# Varying an antibody against a DUF5640 protein

The target is a bacterial DUF5640 domain-containing protein. Its binding site spans strands and loops rich in aromatic and acidic residues.

Target sequence: MKKTLLISMLIAMMSITLTSCDPDDDYYYYDAPFLGSWMSDDHSSSFTFYANGTGVYTDFYTNSSTSITWEADDYNLWIYPNDGWGDTWSYQWDVYGNTLELFDLDYGGYIYYYAY

Starting antibody Fv: VH: EVQLVESGGGLVQPGGSLRLSCAASGFPFKHYSMNWVRQAPGKGLEWVGEIWVKPQSYTTHYAESVKGRFTISRDDSKNSLYLQMNSLKTEDTAVYYCARLPERSGLKTDGEPKNEPWGQGTTVTVSS VL: DIVMTQTPLSLSVTPGQPASISCKSSQSLVDSYGYTYLNWVLQKPGQSPQRLIYEASNRVSGVPDRFSGSGSGTDFTLKISRVEAEDVGVYYCMQRYSGGTFGQGTKLEIK

A model of the two together, with the target as the first chain:
């Protein structure tokens, strides 16, 4: 699972090394296993992650959607909601079967999402 | 193991300028918003301002008391936060701290949050 | 700017007794998602400030469970169930709803 992101990271790091003067030090995550749409187990929220580092978070309790940007490596996923607050949602991610597992790196605890 | 170390404080005359630095280590600095907070002698804490992350265009916000005079910047390649202070006033005399202040927790979890780092501070004295 | 008002500004407490600090904001600190941008910070004598509580009621890791935060909207409370000598210092509430603002601080002393 994380091997796919690791391969993508290695390709991006090789590209950075080959260019030697890349002014942008961000990783490229075109084949991350968490791409796509995910619904929380209790159906209270959803994520969609696009390959271009953007996405959408939807909260069904408040019936609101927020565009997001994200960055990731083999283990970590950082989500930046575009809602005017400047928060960073930081997770360790894993994908197995149809499950996206997020462990909150700042506050602890697990959250589970399922592909839909 | 998270550390924030401020530097660049000193004595400066009113109307002068000074640049503070904050060196960060032990966390992935580039992914987090950063803040400056100050404390005048014998006074309480006063938030100075913040800077967001690169994906949010390094957006900055300032307390009204410093707006137009102070500028926050960051260099993610050096894990460093900066405060450029211009047109200094005696009221700006304070210990200046850099900090990663509390953020919204994001998704609901049953975990316990970890300690947020603060620096030890650097002293700025604005005096004739 | 959001104004944060703390009461009392000073407390003198016998060890083992409870303490309670009130904080009021000039506007609601709750966003449309239901998140509350209220924090409590402690500055012990001679030390840098440290965070105790965020989102009104969440303890930072390592903060003893005798500290509890509560409140909603504009009215917030920090309670210490049994004050210990190590709890002395100045307690601040702080809002993060719009930029930031600290309350005036509450100095806690031991009788």
């Amino acid at each position: 699972m994380k091997k796919t992101l690791l391969i993508s990271m290695l390709i991006a790091m090789m590209s950075i090394t080959l260019t030697s003067c890349d002014p942008d030090d961000d990783y490229y995550y075109y084949d991350a296993p968490f791409l796509g749409s995910w619904m929380s187990d209790d159906h209270s929220s959803s994520f969609t992650f696009y390959a271009n580092g953007t996405g959408v978070y939807t909260d069904f309790y408040t019936n609101s959607s927020t565009s997001i940007t994200w960055e990731a490596d083999d283990y970590n996923l950082w989500i930046y909601p575009n809602d005017g607050w400047g928060d960073t949602w930081s997770y360790q991610w894993d994908v197995y079967g149809n499950t996206l597992e997020l462990f909150d790196l700042d506050y602890g605890g697990y959250i589970y999402y399922y592909a839909y | 193991e998270v550390q924030l170390v401020e530097s660049g404080g000193g004595l400066v005359q009113p109307g002068g300028s000074l640049r503070l630095s904050c060196a960060a280590s032990g966390f992935p600095f580039k992914h987090y918003s950063m803040n400056w907070v100050r404390q005048a002698p014998g006074k309480g804490l006063e938030w100075v301002g913040e800077i967001w992350v690169k994906p949010q265009s390094y957006t900055t916000h300032y307390a009204e008391s410093v707006k137009g005079r102070f500028t926050i910047s960051r260099d993610d390649s050096k894990n460093s936060l900066y405060l450029q202070m211009n047109s200094l006033k005696t009221e700006d005399t304070a210990v200046y701290y850099c900090a990663r202040l509390p953020e919204r927790s994001g998704l609901k979890t049953d975990g316990e949050p970890k300690n947020e780092p603060w620096g030890q501070g650097t002293t700025v004295t604005v005096s004739s | 700017d959001i104004v944060m008002t703390q009461t009392p500004l000073s407390l003198s407490v016998t060890p083992g007794q409870p303490a309670s600090i009130s904080c009021k904001s000039s506007q609601s600190l709750v966003d449309s998602y239901g998140y509350t941008y209220l924090n409590w910070v402690l500055q012990k004598p001679g030390q840098s400030p440290q965070r105790l509580i965020y989102e009104a009621s969440n303890r930072v890791s390592g903060v003893p469970d005798r500290f509890s935060g509560s409140g909603s909207g504009t009215d917030f409370t920090l309670k210490i169930s049994r004050v210990e000598a190590e709890d002395v210092g100045v307690y601040y509430c702080m809002q993060r709803y719009s930029g930031g603002t600290f309350g005036q601080g509450t100095k806690l002393e031991i009788k």

Numbering runs sequentially along each chain, not by an antibody scheme, and antibody residues are marked heavy or light. Every structure and effect on binding here comes from computation, not experiment.

## 1. Heavy Y32T and R104K

Heavy Y32 hydrogen-bonds to target S90 and D106, and heavy R104 forms salt bridges with target D83 and D87. What happens with threonine and lysine?

Result: Computed binding is about level, so the starting design stays. Heavy T32 has no stable contact and heavy K104 only grazes the target, suggesting that the old bonds are dispensable.

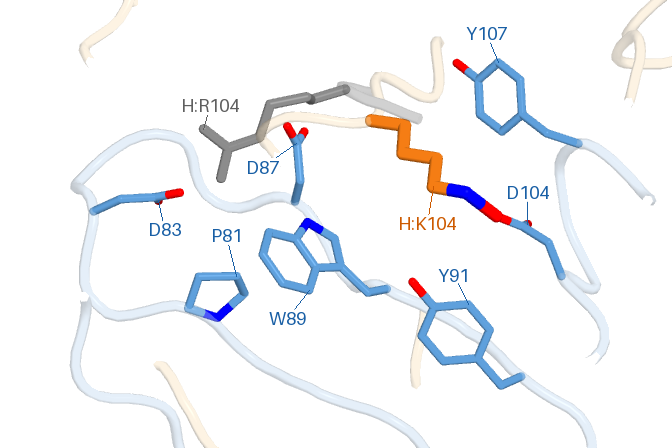
Heavy R104K near target D83 and D87, with the old side chain gray, the new one orange and target residues blue. In every panel, a dashed line is a polar contact in that particular model; the text counts only contacts that most of the models share.

## 2. Heavy W52R and P113A

Heavy W52 lies against the target's G84–W85–G86 loop, and heavy P113 against target Y107. How do arginine and alanine fare?

Result: Computed binding goes down sharply. Heavy A113 still meets target Y107, while heavy R52 bonds to the target G84 backbone but leaves W85. The glycine-rich loop probably prefers a flat ring, though neither replacement is tested alone.

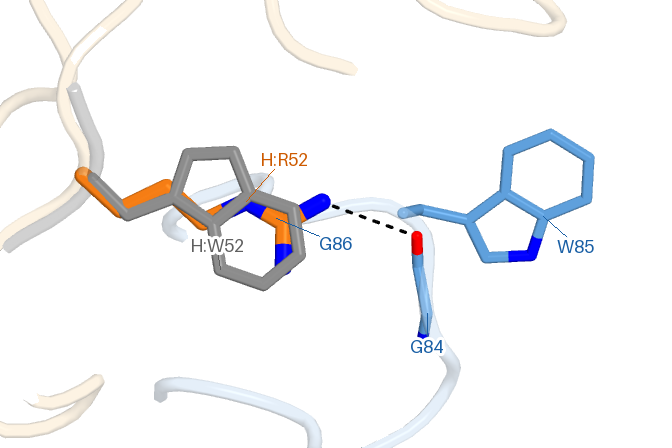
Heavy W52R beside target G84, W85 and G86.

## 3. Heavy H31W and P55H

Heavy H31, in CDR-H1, hydrogen-bonds to target E71 and Y80 and rests on W78. Heavy P55 also touches target Y80. What do larger rings do here?

Result: Computed binding falls steeply, and the mutant cannot be placed reliably on the target. Crowding around target Y80 is one possible cause.

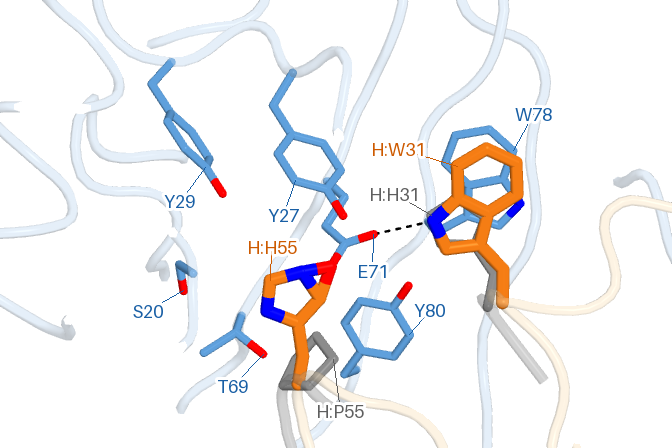
Heavy H31W and P55H near target E71, W78 and Y80.

## 4. Heavy H31I and R104Y

Heavy H31 bonds to target E71 and Y80, while heavy R104 pairs with target D83 and D87. What if both become more hydrophobic?

Result: Computed binding drops far, with no dependable model of the complex. Both replacements remove partners for acidic target residues, which may contribute.

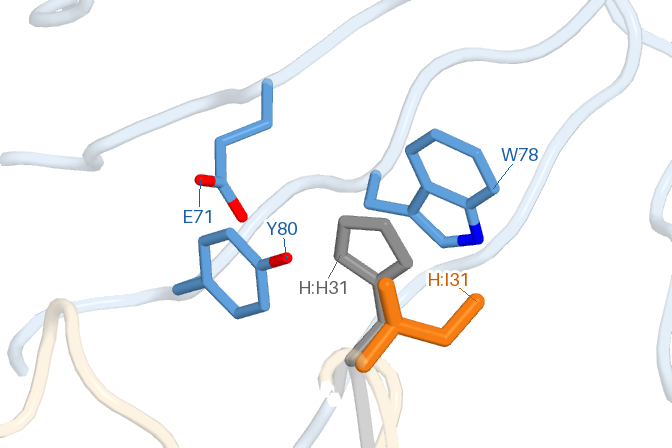
Heavy H31I, overlaid on the earlier design's pose, near target E71, W78 and Y80.

## 5. Heavy K30Y and R104Y

Heavy K30 forms a salt bridge with target D26, as heavy R104 does with target D83 and D87. What follows when both become tyrosine?

Result: Computed binding goes down a long way, and the binding mode is uncertain. Losing positive charges plausibly hurts against so acidic a target, as might the added bulk.

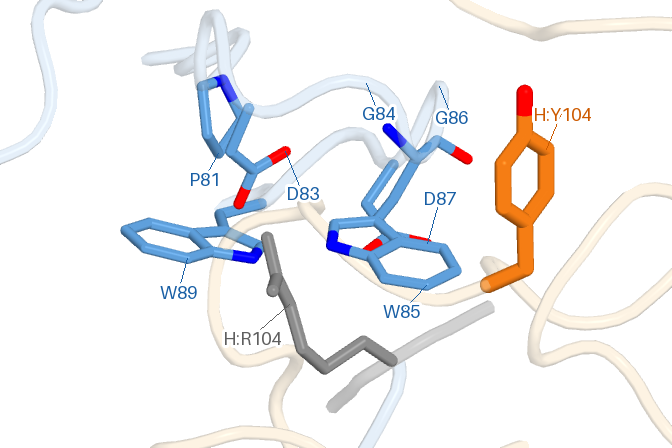
Heavy R104Y, overlaid on the earlier design's pose, near target D83, W85 and D87.

## 6. Heavy W52L and light R96K

Heavy W52 covers target G84 through G86, and light R96 just brushes target W85. How do leucine and lysine compare?

Result: Computed binding goes down. Light K96 remains marginal, heavy L52 reaches only target G86, and packing elsewhere is lost, including that of heavy Q56 on target Y80. Leucine probably lacks the breadth to cover the loop.

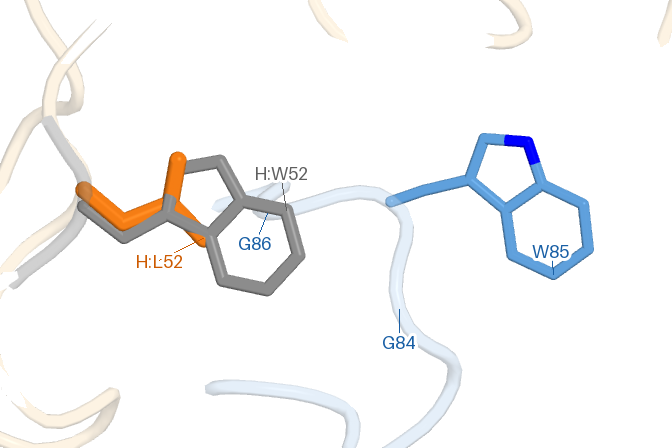
Heavy W52L beside target G84, W85 and G86.

## 7. Heavy W52Y and T109N

Heavy W52 sits on that same loop. Heavy T109 touches target D104, G109 and I111 and bonds to the G108 backbone. What do tyrosine and asparagine bring?

Result: Computed binding barely moves, and the start remains the best design so far. Heavy Y52 covers the whole loop and adds hydrogen bonds to its backbone, while heavy N109 nearly loses contact. Another aromatic ring seems to suffice, although a gain there could mask a loss at heavy 109.

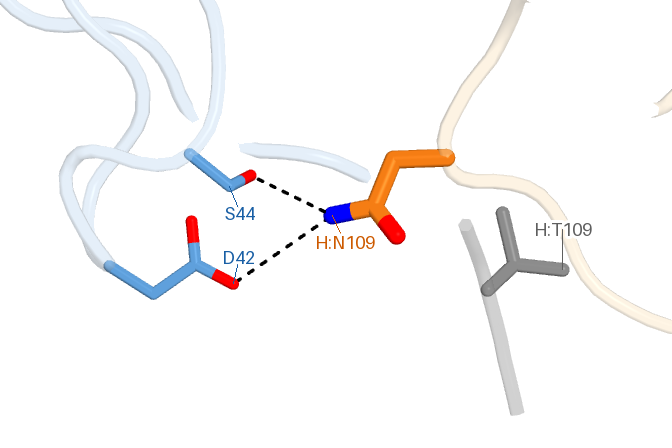
Heavy T109N near target D42 and S44, with the old binder overlaid on the new pose.

## 8. Heavy H31W and S105Y

Heavy H31 nestles among target E71, W78 and Y80, and heavy S105 touches target Y107. What is the effect of a large aromatic at each?

Result: Computed binding plunges, leaving no trustworthy pose. Heavy H31W is shared with mutant 3, making it the likelier culprit.

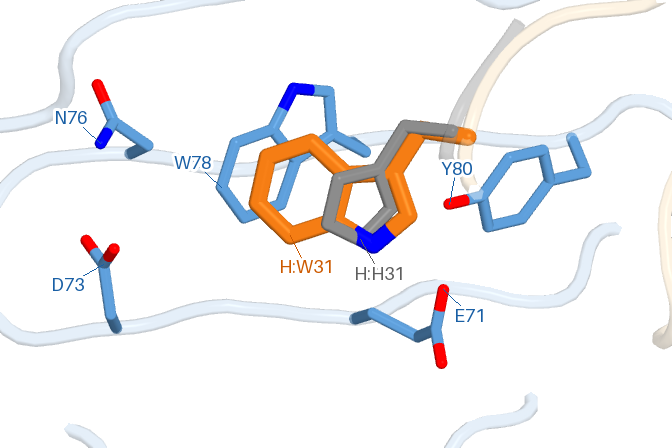
Heavy H31W, overlaid on the earlier design's pose, near target E71, W78 and Y80.

## 9. Heavy H31V

Heavy H31 combines packing on target W78 with hydrogen bonds to E71 and Y80. What does valine alone do?

Result: Computed binding goes down. Heavy V31 leans on target W78 and Y80 and keeps the backbone bond to T88, but its side chain cannot hydrogen-bond. Histidine's polar ring thus appears to offer something that packing alone does not.

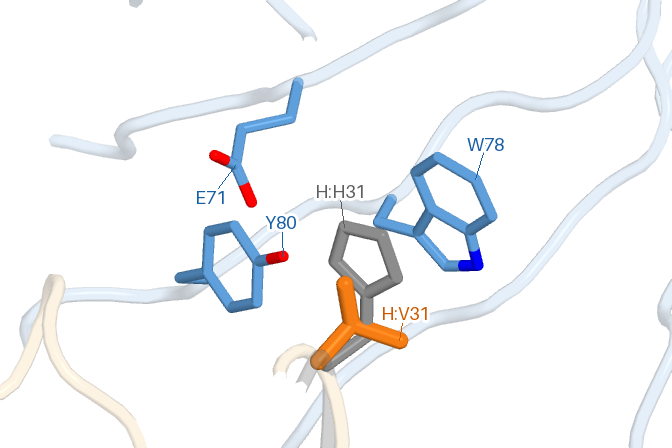
Heavy H31V among target E71, W78 and Y80.

## 10. Heavy P113A and light Y33D

Heavy P113 contacts target Y107, while light Y33 rests on target D59 and hydrogen-bonds to T66. How do alanine and aspartate fare?

Result: Computed binding goes up, and both replacements carry forward. Heavy A113 stays on target Y107, and light D33 only skims target T62. Heavy K30 and H31 gain contact with target Y27, and heavy R104 trades its salt bridges for packing on target W85. These mixed shifts do not clearly explain the gain.

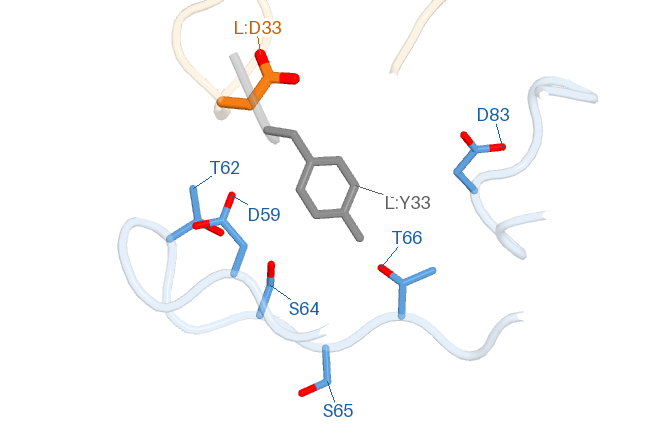
Light Y33D near target D59, T62 and T66.

## 11. Light D33L and Y97H

In the best design so far, light D33 and Y97 hardly reach target T62 and W85, respectively. What changes with leucine and histidine?

Result: Computed binding holds about steady, so neither is kept. Light L33 meets target Y57, light H97 meets target W85, and heavy R104 regains its salt bridges. Losses elsewhere, including heavy E103's bond to target T88, may offset these additions.

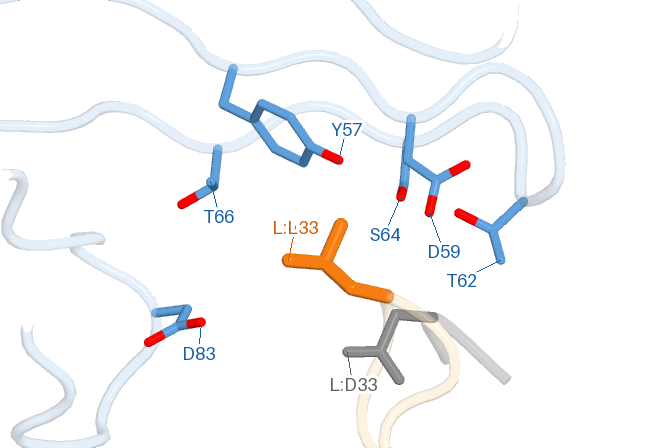
Light D33L near target Y57 and T62, with the old binder overlaid on the new pose.

## 12. Heavy E103R

Heavy E103, in CDR-H3, bonds to the target T88 backbone and lies against the like-charged target D87. What does reversing its charge do?

Result: Computed binding rises, making this the best design so far. Heavy R103 lies along target D87 and Y107 and forms salt bridges with D104 and D106. The replacement likely turns repulsion into attraction in this acidic patch.

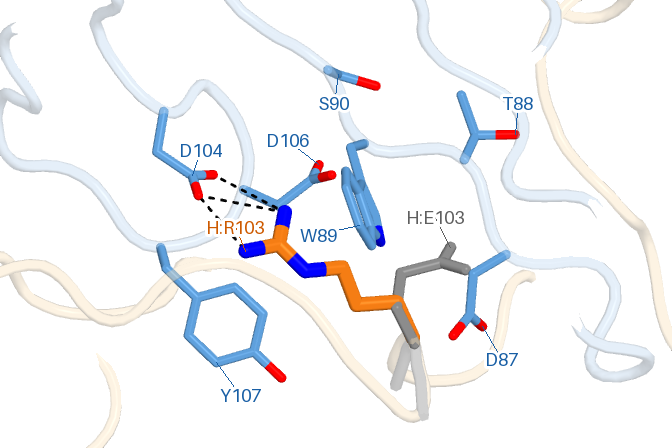
Heavy E103R among target D87, D104, D106 and Y107.

## 13. Light Y97H and S98I

Light Y97 and S98, in CDR-L3, make only glancing contact with target W85. How do histidine and isoleucine compare?

Result: Computed binding is essentially unchanged, and the mutant is set aside. Both new side chains press against target W85, so extra packing here seems to add little.

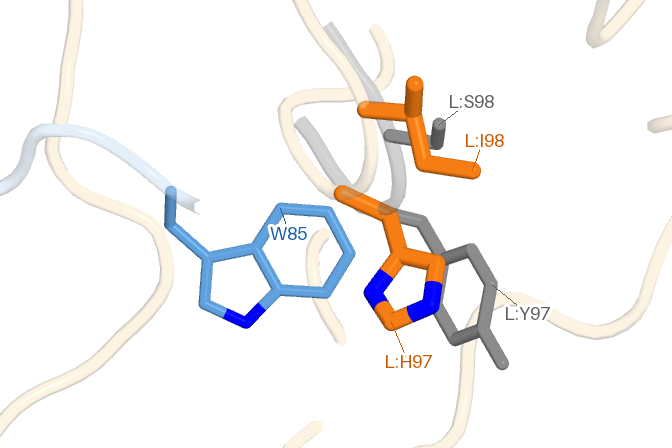
Light Y97H and S98I beside target W85.

## 14. Heavy W52R and E112K

Heavy W52 covers target G84 through G86, and heavy E112 bonds backbone to backbone with target Y107. What if both become positive?

Result: Computed binding goes down. Heavy K112 keeps the backbone bond. Heavy R52 hydrogen-bonds to the loop without packing against it, and heavy S33 and Q56 lose target G86. The missing aromatic face is again the likely cause.

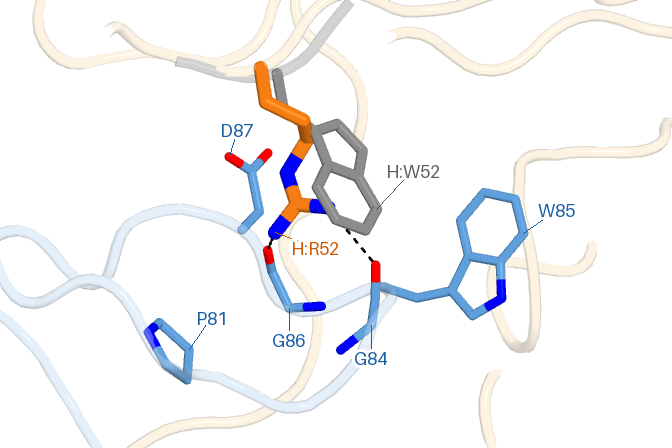
Heavy W52R near target G84, W85, G86 and D87.

## 15. Heavy K30S and R103E

Heavy K30 now only grazes target D24 and D25, while heavy R103 pairs with target D104 and D106. What happens with serine and glutamate?

Result: Computed binding goes down heavily, and no reliable pose emerges. A more negative antibody probably suits this target poorly. Earlier designs hold a pose with heavy E103, so losing heavy K30 may matter too.

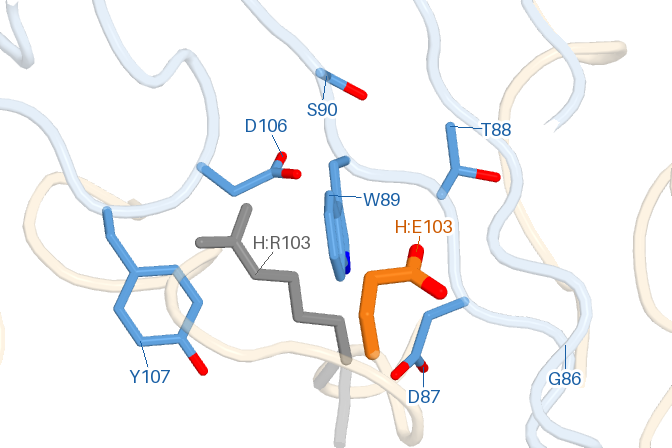
Heavy R103E, overlaid on the earlier design's pose, near target D87, D106 and Y107.

## 16. Heavy H31W and K54Y

Heavy H31 still bonds to target E71 and Y80, whereas heavy K54 has no lasting contact. What do tryptophan and tyrosine do?

Result: Computed binding falls sharply, with no clear placement on the target. Every mutant carrying heavy H31W behaves this way, suggesting that tryptophan fits poorly, though it is never tried alone.

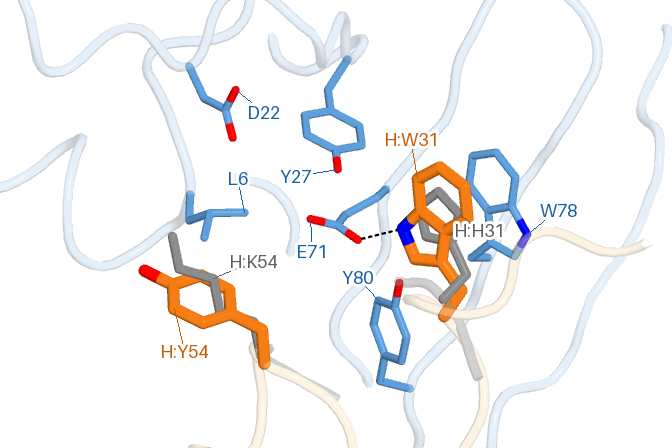
Heavy H31W and K54Y near target D22, E71, W78 and Y80.

## 17. Heavy P102S and E112D

Heavy P102 barely reaches target Y107, to which heavy E112 bonds through its backbone. What comes of serine and aspartate?

Result: Computed binding goes up, and both replacements are kept. Heavy S102 hydrogen-bonds to target Y107, and heavy D112 preserves the backbone bond. Heavy R103 shifts from target D104 to W85. The new bond or a more flexible loop may help, but neither replacement can be credited separately.

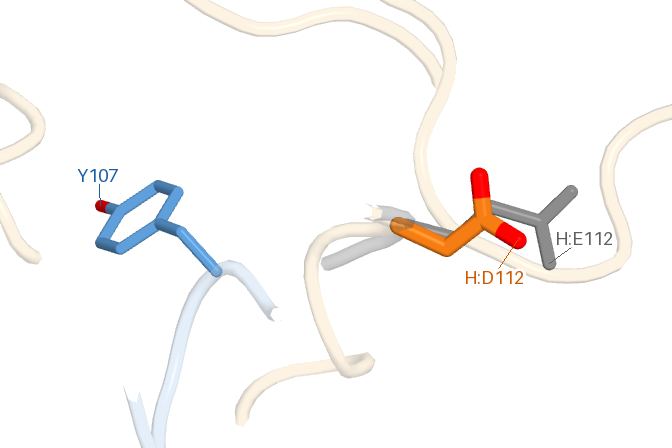
Heavy E112D beside target Y107.

## What does this target want from a binder?

Mutant 17 is the overall best, with predicted binding far above the start. It carries heavy P102S, E103R, E112D and P113A, plus light Y33D.

Final sequence: VH: EVQLVESGGGLVQPGGSLRLSCAASGFPFKHYSMNWVRQAPGKGLEWVGEIWVKPQSYTTHYAESVKGRFTISRDDSKNSLYLQMNSLKTEDTAVYYCARLSRRSGLKTDGDAKNEPWGQGTTVTVSS VL: DIVMTQTPLSLSVTPGQPASISCKSSQSLVDSDGYTYLNWVLQKPGQSPQRLIYEASNRVSGVPDRFSGSGSGTDFTLKISRVEAEDVGVYYCMQRYSGGTFGQGTKLEIK

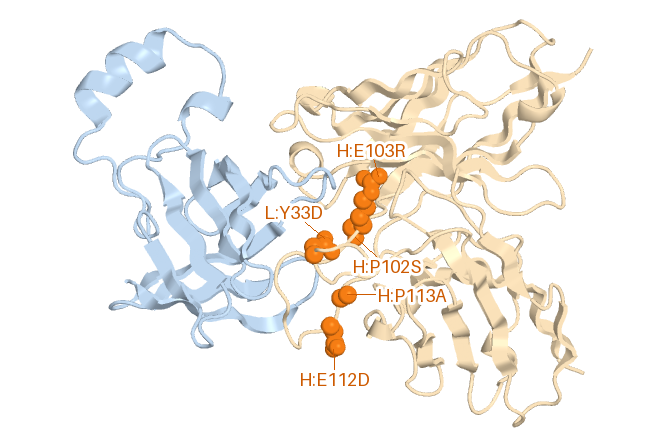
The final complex, with the target pale blue, the antibody pale orange and side chains that differ from the start as orange spheres.

The predictions favor histidine at heavy 31, bonding to target E71 and Y80, and tryptophan or tyrosine at heavy 52, covering the glycine-rich loop. They prefer arginine to glutamate at heavy 103, the only gain traced to a single replacement. Its salt bridges are absent from the final model, so overall charge may matter more than any particular pairing.

In that model, heavy S102, S105, D112 and A113 and light Y54 surround target Y107, while heavy R103 and R104 and light D31, D33, Y37 and Y97 gather around target W85. Heavy L107, never varied, occupies a hydrophobic patch of target F47, Y57, Y91, I111 and Y113.

The predictions disfavor hydrophobic replacements at heavy 31. On the evidence of paired replacements, they also argue against leucine or arginine at heavy 52, tyrosine at heavy 104 and the loss of heavy K30.